# Nanobody replacements against a Streptomyces LysR substrate-binding domain

The target was a LysR family substrate-binding domain-containing protein from Streptomyces.

Target sequence: MERARFADEPWVGLSRDASPDCHDQLTATCRRARFTPGVRRLANSIMTQLAMVDCGFGVALVPEVTVRSAGPSTVSRPFTDHADIVELSLVCRSGAQEPLVEEFLRTASE

Starting nanobody, numbered sequentially along its chain: QVQLVESGGGLVQAGGSLRLSCAASGSISSDDIMGWYRQAPGKQRELVAAIKSGHNALYADSVKGRFTLSRDNAKNTVYLQMNSLKPEDTAVYYCNVDTGRQYWGQGTQVTVSS

Folding the sequences together gives this model.
């Protein structure tokens, strides 16, 4: 089941209380891409979200401008959605998750 | 399934130390995440520290440098060493294990008096 494998990874979400606008935009982007992340952990900031990814706790969707603050084991891939005014990126730990991100992006652009 | 037995809470003066432990029953794989959350009255439950085997532990900014999480895989047990405790660390501390499903302990009260 190749199209759903990255979506089935554990996801680190952003608490709505921490950033309502960012949380709502990320949620809307996932709905437009027709997937629902299995959020296993909530972070109270984007910096914590990135730290959780670097510590191997899961994958995340974050604003692209924040990726420069990601830890050394994190890789990112742009996630383009023409309806968004803020550019987003998928982040995962380098290694086994990278091919899943690439395949997810390939199928999501179709 | 996973059952959690927490211990080590209590009352301590500011500047003091406590060590929490949480023993998990059942098989804990290297992909499982173990750690601690806390909840103070009137606040949301927040992550304190968590670790996945083979990775660095993650700490909340408010406890970094004061708290140390360690994991004994042979005993399926995680320890939280809490040093330099402050009154704002007062909360119920919950052990958490994530195996793909979330498991929570009953909670242990930590009270730090000034």
């Amino acid at each position: 089941m190749e199209r759903a494998r990255f979506a089935d990874e554990p996801w680190v979400g952003l608490s709505r209380d921490a950033s309502p606008d960012c949380h709502d935009q990320l949620t809307a982007t996932c709905r437009r891409a027709r997937f629902t992340p299995g959020v296993r952990r909530l972070a109270n900031s984007i910096m914590t979200q990135l730290a959780m990814v670097d510590c191997g706790f899961g994958v995340a969707l974050v604003p692209e401008v924040t990726v420069r603050s990601a830890g050394p084991s994190t890789v990112s891939r742009p996630f383009t959605d023409h309806a968004d005014i803020v550019e987003l990126s998928l982040v995962c730990r380098s290694g086994a998750q990278e091919p899943l991100v690439e395949e997810f992006l390939r199928t999501a652009s179709e | 399934q996973v059952q959690l037995v927490e211990s080590g809470g209590g009352l301590v003066q500011a500047g003091g130390s406590l060590r929490l432990s949480c023993a998990a029953s059942g098989s804990i794989s290297s992909d499982d995440i173990m750690g601690w959350y806390r909840q103070a009255p009137g606040k949301q439950r927040e992550l304190v520290a968590a670790i996945k085997s083979g990775h660095n532990a993650l700490y909340a900014d408010s406890v970094k440098g004061r708290f140390t999480l360690s994991r004994d895989n042979a005993k399926n047990t995680v320890y939280l060493q809490m040093n330099s405790l402050k009154p704002e660390d007062t909360a119920v501390y919950y052990c958490n294990v994530d195996t793909g499903r979330q498991y929570w302990g009953q909670g242990t009260q930590v009270t730090v008096s000034s």

All structures and outcomes here were computed rather than measured, and real binding may differ.

## Trial 1: p.Ala50Ile and p.Asp98Glu

Together, p.Ala50Ile in CDR2 and p.Asp98Glu in CDR3 were predicted to weaken binding relative to the starting design, the first parent. There, the binder's Ala50 rested against target Phe57, and its Asp98 formed a salt bridge with target Arg41. The variant could not be placed reliably, and either larger side chain may have fitted poorly.

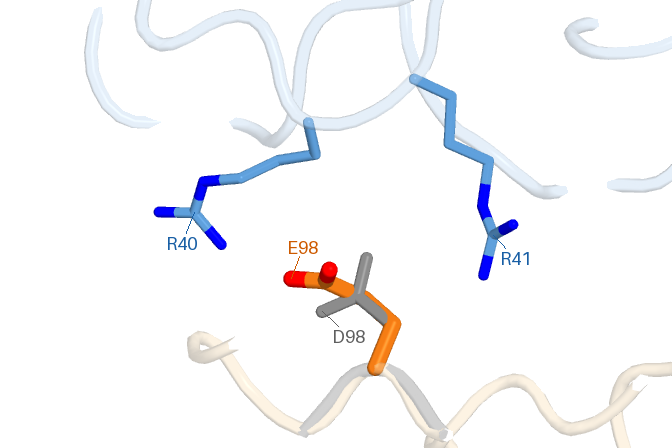
The p.Asp98Glu variant, overlaid on the parent's pose near target Arg40 and Arg41, with the old side chain gray, the new one orange and target residues blue. Dashes in these pictures mark polar contacts in a single prediction; the text counts only contacts that most of the models share.

## Trial 2: p.Asn56Phe and p.Gly100Asp

Weaker binding was also predicted for p.Asn56Phe in CDR2 with p.Gly100Asp in CDR3. The original residues only grazed target Cys55 and Arg40, respectively. An acid near arginine might seem favorable, but no dependable pose emerged, and the contacts did not explain the loss.

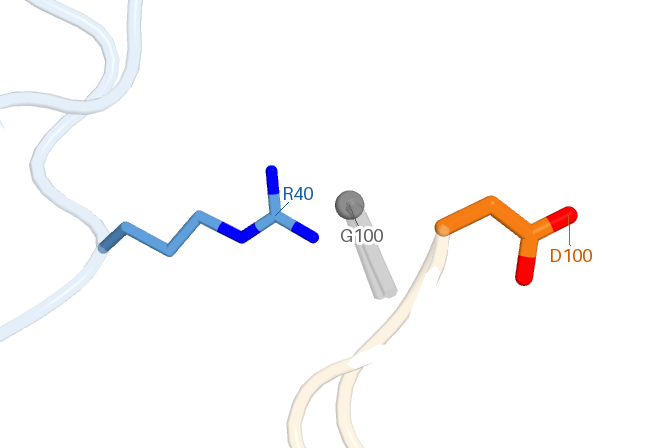
The p.Gly100Asp replacement beside target Arg40.

## Trial 3: p.Ile51Trp and p.Asp98Leu

Combining p.Ile51Trp in CDR2 with p.Asp98Leu was predicted to weaken binding and left the pose uncertain. The binder's Ile51 had only brushed target Phe57, while leucine removed the charge that paired with target Arg41. That loss was a plausible cause, though the bulky tryptophan may have contributed.

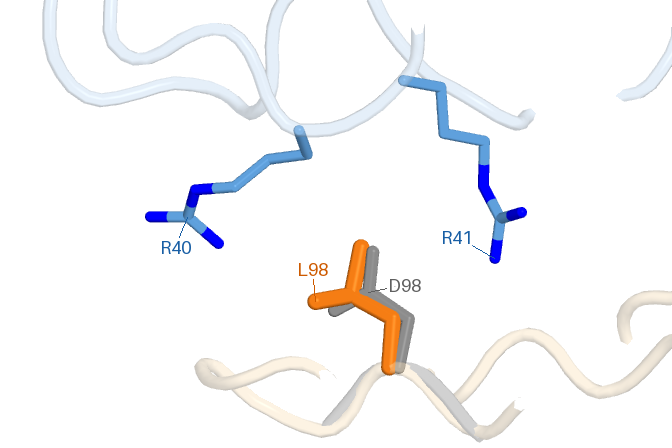
The p.Asp98Leu variant, overlaid on the parent's pose near target Arg40 and Arg41.

## Trial 4: p.His55Tyr

The CDR2 replacement p.His55Tyr was predicted to strengthen binding, and this design became the parent. Histidine had lain against target Cys55 and Arg93, hydrogen bonding to the latter. Tyrosine gave up that bond but packed against both residues and target Gly56 as well. Broader coverage by the larger ring apparently outweighed the lost bond.

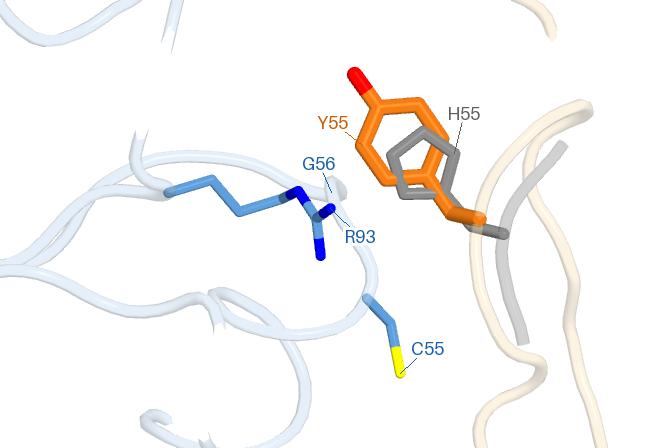
The p.His55Tyr replacement with target Cys55, Gly56 and Arg93.

## Trial 5: p.Tyr55Met and p.Asn96Tyr

Pairing p.Tyr55Met with p.Asn96Tyr in CDR3 was predicted to weaken binding. Methionine still reached target Arg93 but left Cys55 and Gly56. The binder's Asn96 had skimmed target Arg41, whereas tyrosine found no lasting contact, and the binder's framework Tyr37 lost its hydrogen bond to Arg41. Either site could have accounted for the decline.

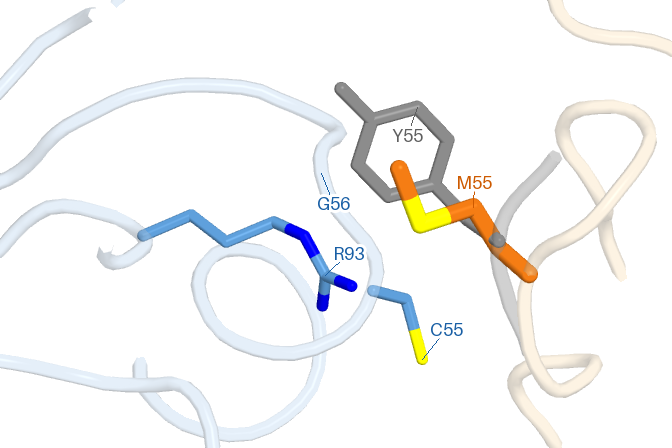
The p.Tyr55Met replacement with target Cys55, Gly56 and Arg93.

## Trial 6: p.Ala50His and p.Ala57Val

The CDR2 pair p.Ala50His and p.Ala57Val was predicted to weaken binding greatly. The binder's Ala50 had met target Phe57, and its Ala57 had lightly touched target Cys55. A polar ring may have suited Phe57 poorly, but without a trustworthy pose the two effects could not be separated.

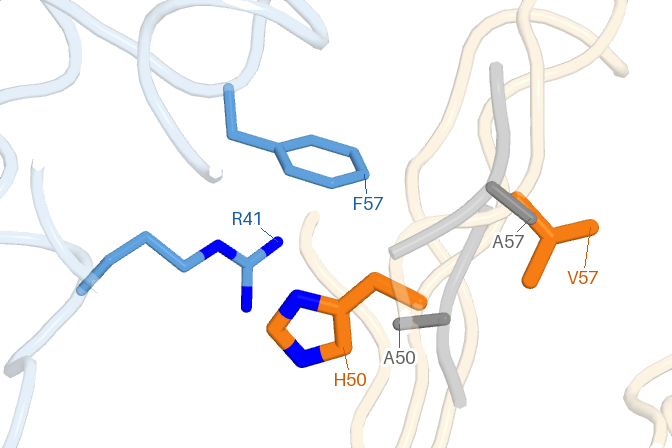
The p.Ala50His and p.Ala57Val replacements with target Arg41 and Phe57.

## Trial 7: p.Asp98Gln

On its own, p.Asp98Gln was predicted to weaken binding sharply, and no convincing pose remained. Glutamine can hydrogen bond, but it is longer than aspartate and cannot form a salt bridge with target Arg41. Polarity alone was apparently insufficient here.

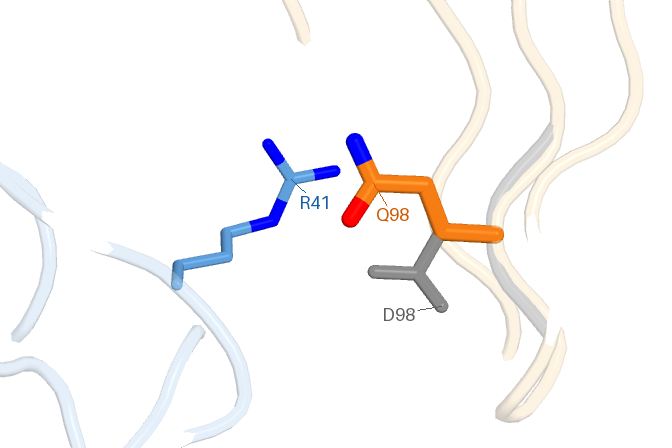
The p.Asp98Gln variant, overlaid on the parent's pose near target Arg41.

## Trial 8: p.Lys52Met and p.Tyr55Pro

Much weaker binding was predicted for p.Lys52Met with p.Tyr55Pro, both in CDR2. The binder's Lys52 had lain along target Phe57 and hydrogen bonded to the backbone of target Gly56, a bond methionine's side chain cannot donate. Proline removed the aromatic ring and may have distorted the loop. The resulting pose was unreliable.

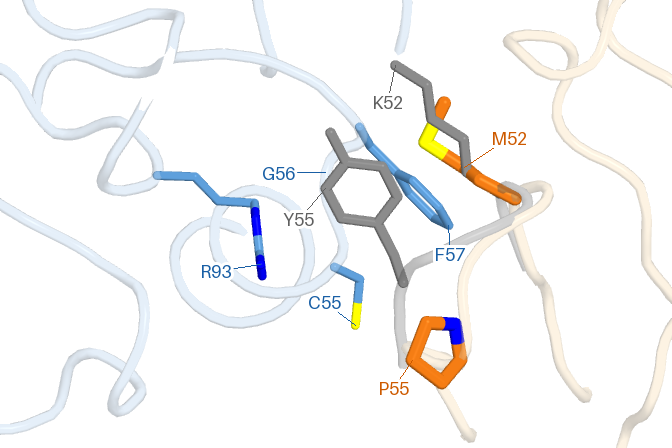
The p.Lys52Met and p.Tyr55Pro variant, overlaid on the parent's pose near target Cys55, Gly56, Phe57 and Arg93.

## Trial 9: p.Lys52Met and p.Leu58Arg

With p.Leu58Arg as its CDR2 partner, p.Lys52Met was again predicted to weaken binding greatly, and the placement was doubtful. The binder's Leu58 had nestled against the target's helical Ala51, Met52 and Cys55 and its loop residue Phe57. This nonpolar patch probably disfavored a charge, although the missing lysine could also have been responsible.

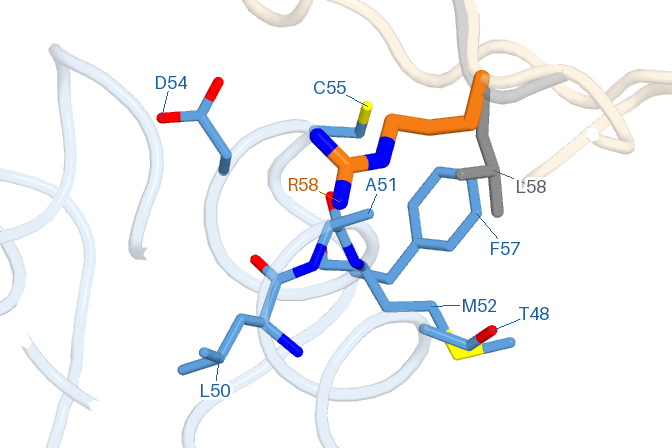
The p.Leu58Arg variant, overlaid on the parent's pose near target residues including Ala51, Met52, Cys55 and Phe57.

## Trial 10: p.Asp98Tyr

The single replacement p.Asp98Tyr was predicted to weaken binding severely. Aromatic rings can stack on arginine, but exchanging the salt bridge to target Arg41 for a ring yielded no credible pose. This again suggested a need for a compact acid.

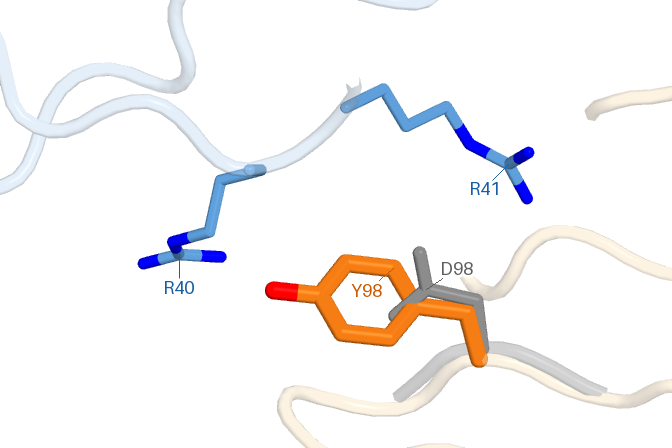
The p.Asp98Tyr variant, overlaid on the parent's pose near target Arg40 and Arg41.

## Trial 11: p.Tyr55Glu and p.Gly100Tyr

Introduced together, p.Tyr55Glu and p.Gly100Tyr were predicted to weaken binding greatly. Glutamate removed the ring covering target Cys55, Gly56 and Arg93, while tyrosine added bulk where glycine had grazed target Arg40. The pose was unresolved, and this trial could not apportion the loss.

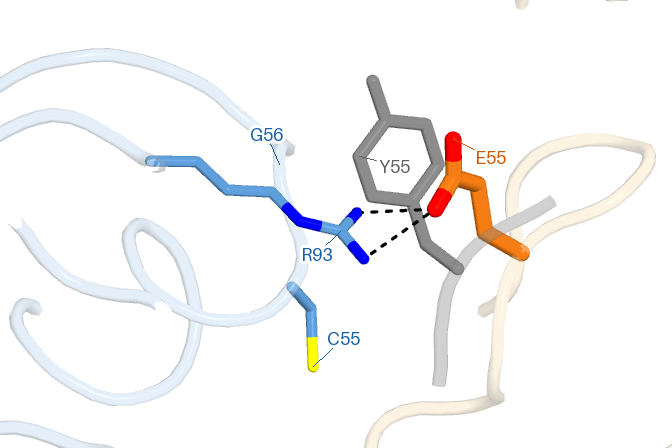
The p.Tyr55Glu replacement with target Cys55, Gly56 and Arg93.

## Trial 12: p.Ala50Leu and p.Asn96Glu

Stronger binding was predicted for p.Ala50Leu with p.Asn96Glu, and both joined Tyr55 in the new parent. Leucine kept the contact with target Phe57 while offering more nonpolar surface. Glutamate turned a marginal contact with target Arg41 into a salt bridge. Both made chemical sense, but neither was tested alone.

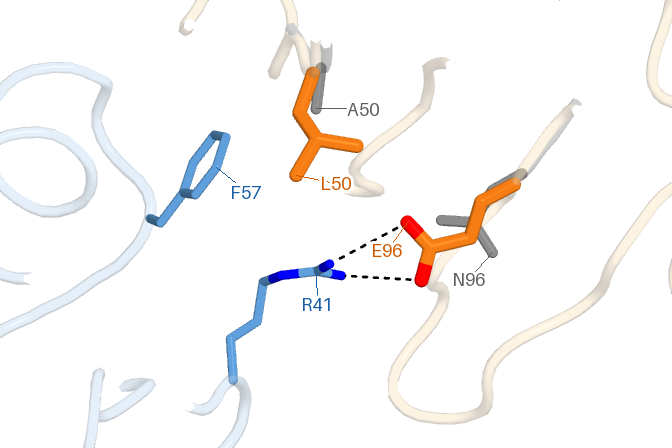
The p.Ala50Leu and p.Asn96Glu replacements with target Arg41 and Phe57.

## Trial 13: p.Gly100Tyr

Tried alone on this parent, p.Gly100Tyr was predicted to strengthen binding and was carried forward. Unlike glycine, tyrosine packed against target Arg40. The binder's CDR1 residue Asp31 also gained a salt bridge and a backbone hydrogen bond to Arg40. The ring may have held the arginine in a useful position, despite its new proximity to the binder's like-charged Lys52.

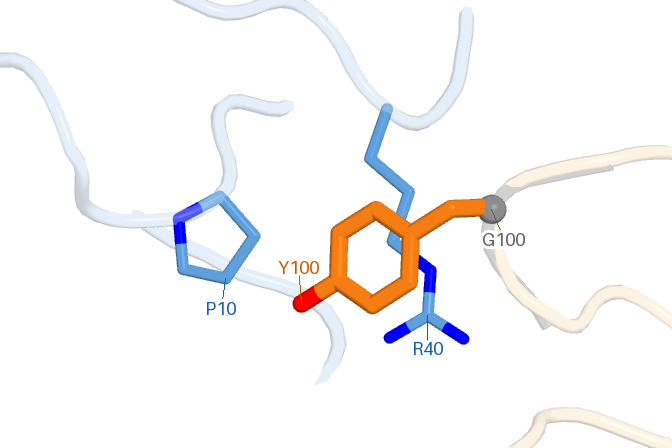
The p.Gly100Tyr replacement with target Pro10 and Arg40.

## Trial 14: p.Leu58Ile

Although conservative, p.Leu58Ile was predicted to weaken binding drastically, and the complex could no longer be modelled with confidence. Isoleucine is also nonpolar but branches closer to the backbone. The patch formed by target Ala51, Met52, Cys55 and Phe57 therefore seemed to require leucine's particular shape.

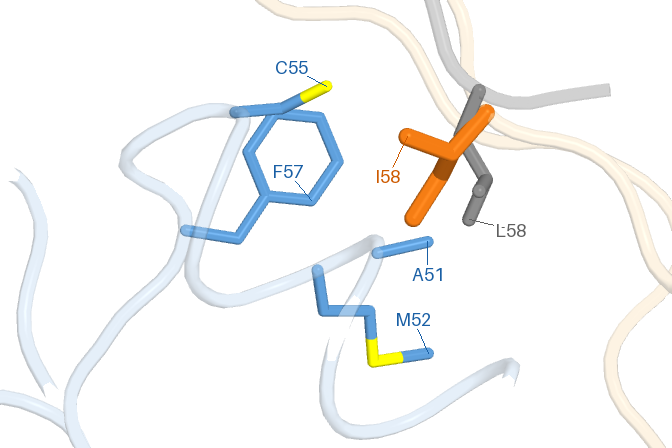
The p.Leu58Ile replacement with target Ala51, Met52, Cys55 and Phe57.

## Trial 15: p.Tyr55Glu

By itself, p.Tyr55Glu was predicted to weaken binding greatly. Glutamate formed a salt bridge with target Arg93 but lost tyrosine's packing, and the pose shifted. The binder's Gln44 reached target Ser15 and Asp17, and its Leu47 met target Met52, while its Asp31 and Ile33 let go of target Arg40. The ring's coverage seemed more valuable than a charge pair, which may also explain trial 11.

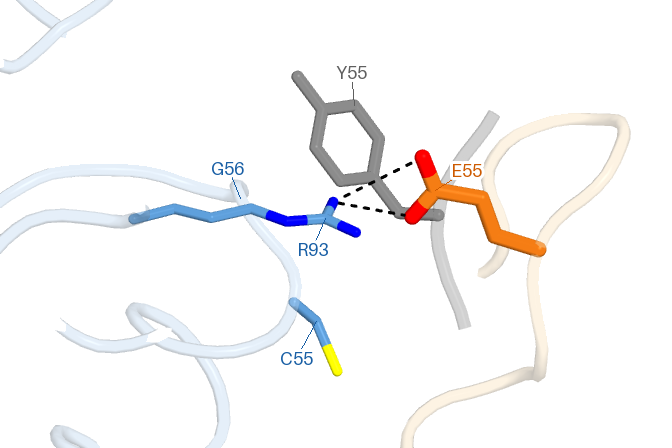
The p.Tyr55Glu replacement with target Cys55, Gly56 and Arg93.

## Trial 16: p.Asp31Ile and p.Asp98Asn

A large loss of binding was predicted for p.Asp31Ile with p.Asp98Asn. In the parent, both aspartates made salt bridges and backbone hydrogen bonds to target Arg40, and Asp98 also paired with target Arg41. Isoleucine made no persistent contact, and asparagine only skimmed Arg41. The binder's Ile33 and Tyr100 also left Arg40, and a new hydrogen bond from its Gln44 to target Asp17 did not compensate. The acids, jointly at least, appeared to organize this region.

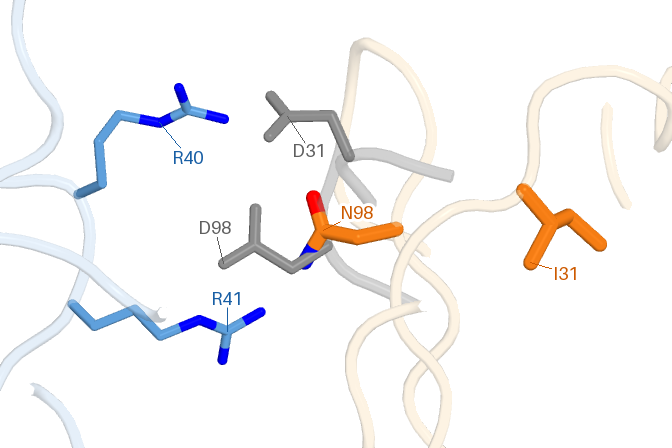
The p.Asp98Asn and p.Asp31Ile replacements with target Arg40 and Arg41.

## Trial 17: p.Ile33Thr

In CDR1, p.Ile33Thr was predicted to weaken binding markedly. Isoleucine had spanned target Arg40, Arg41 and Phe57, whereas the smaller, more polar threonine retained only Phe57. The binder's Asp31 also lost its bonds to Arg40, suggesting that nonpolar support for the arginines helped maintain the charge pairing.

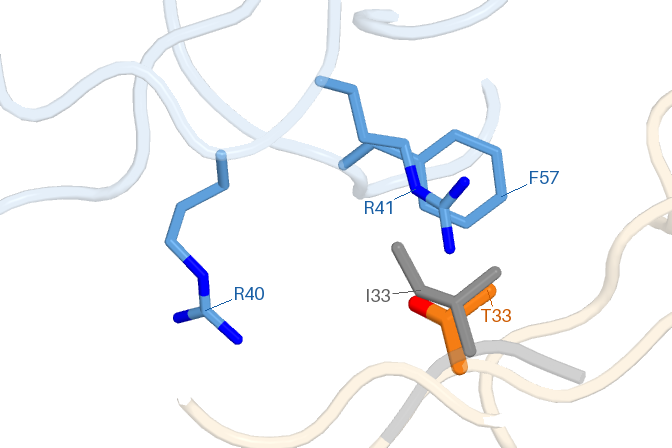
The p.Ile33Thr replacement with target Arg40, Arg41 and Phe57.

## Trial 18: p.Asp98Lys

The charge reversal p.Asp98Lys was predicted to weaken binding severely and gave no reliable pose. Lysine removed the salt bridges to target Arg40 and Arg41 and would probably have repelled both.

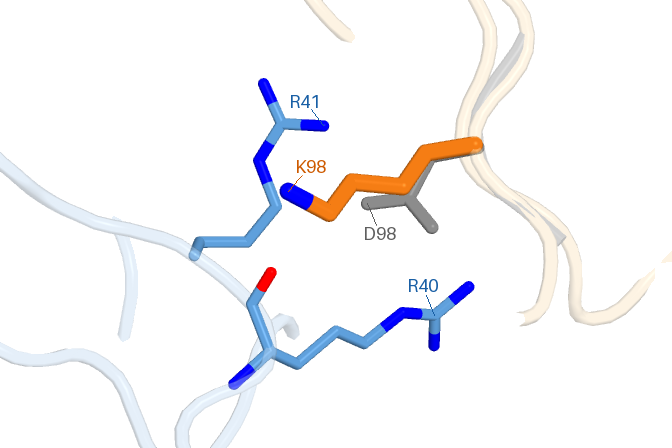
The p.Asp98Lys variant, overlaid on the parent's pose near target Arg40 and Arg41.

## The resulting design

The best design came from trial 13 and carried p.Ala50Leu, p.His55Tyr, p.Asn96Glu and p.Gly100Tyr. It was predicted to bind much more strongly than the starting nanobody, with moderate confidence in the modelled interface.

Final sequence: QVQLVESGGGLVQAGGSLRLSCAASGSISSDDIMGWYRQAPGKQRELVALIKSGYNALYADSVKGRFTLSRDNAKNTVYLQMNSLKPEDTAVYYCEVDTYRQYWGQGTQVTVSS

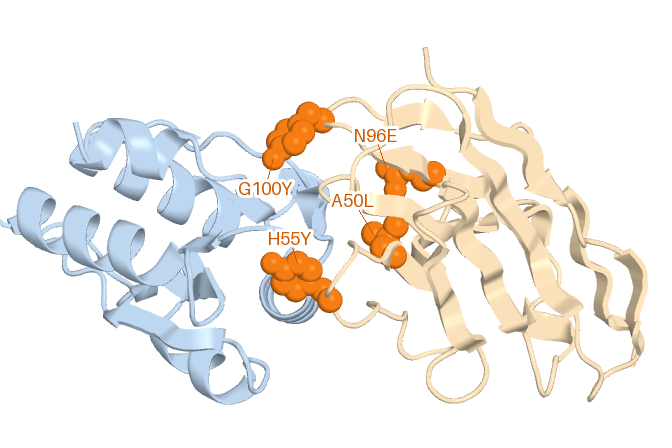
The final complex, with the target pale blue, the binder pale orange and the side chains that differ from the start as orange spheres.

## What the predictions favored

Around target Arg40 and Arg41, the predictions favored acids supported by packing. The binder's Asp98 paired with both arginines, Asp31 with Arg40 and Glu96 with Arg41. Its Tyr37 hydrogen bonded to Arg41, while nonpolar Ile33 and aromatic Tyr100 supplied the packing. Every variant lacking Asp98 fared worse, including one with glutamate, though that had a second replacement.

At target Phe57 and the neighboring helix, the predictions favored closely fitting nonpolar side chains, notably the binder's Leu58. Its Leu50 also met Phe57, although the benefit was seen only alongside Glu96. Its Lys52 bonded to the backbone of target Gly56 and was never replaced alone. Across target Cys55, Gly56 and Arg93, tyrosine at binder position 55 served best.

The predictions argued against neutralizing or reversing the binder's Asp98, exchanging Ile33 for a smaller polar residue, altering the branching of Leu58, or trading the Tyr55 ring for a salt bridge.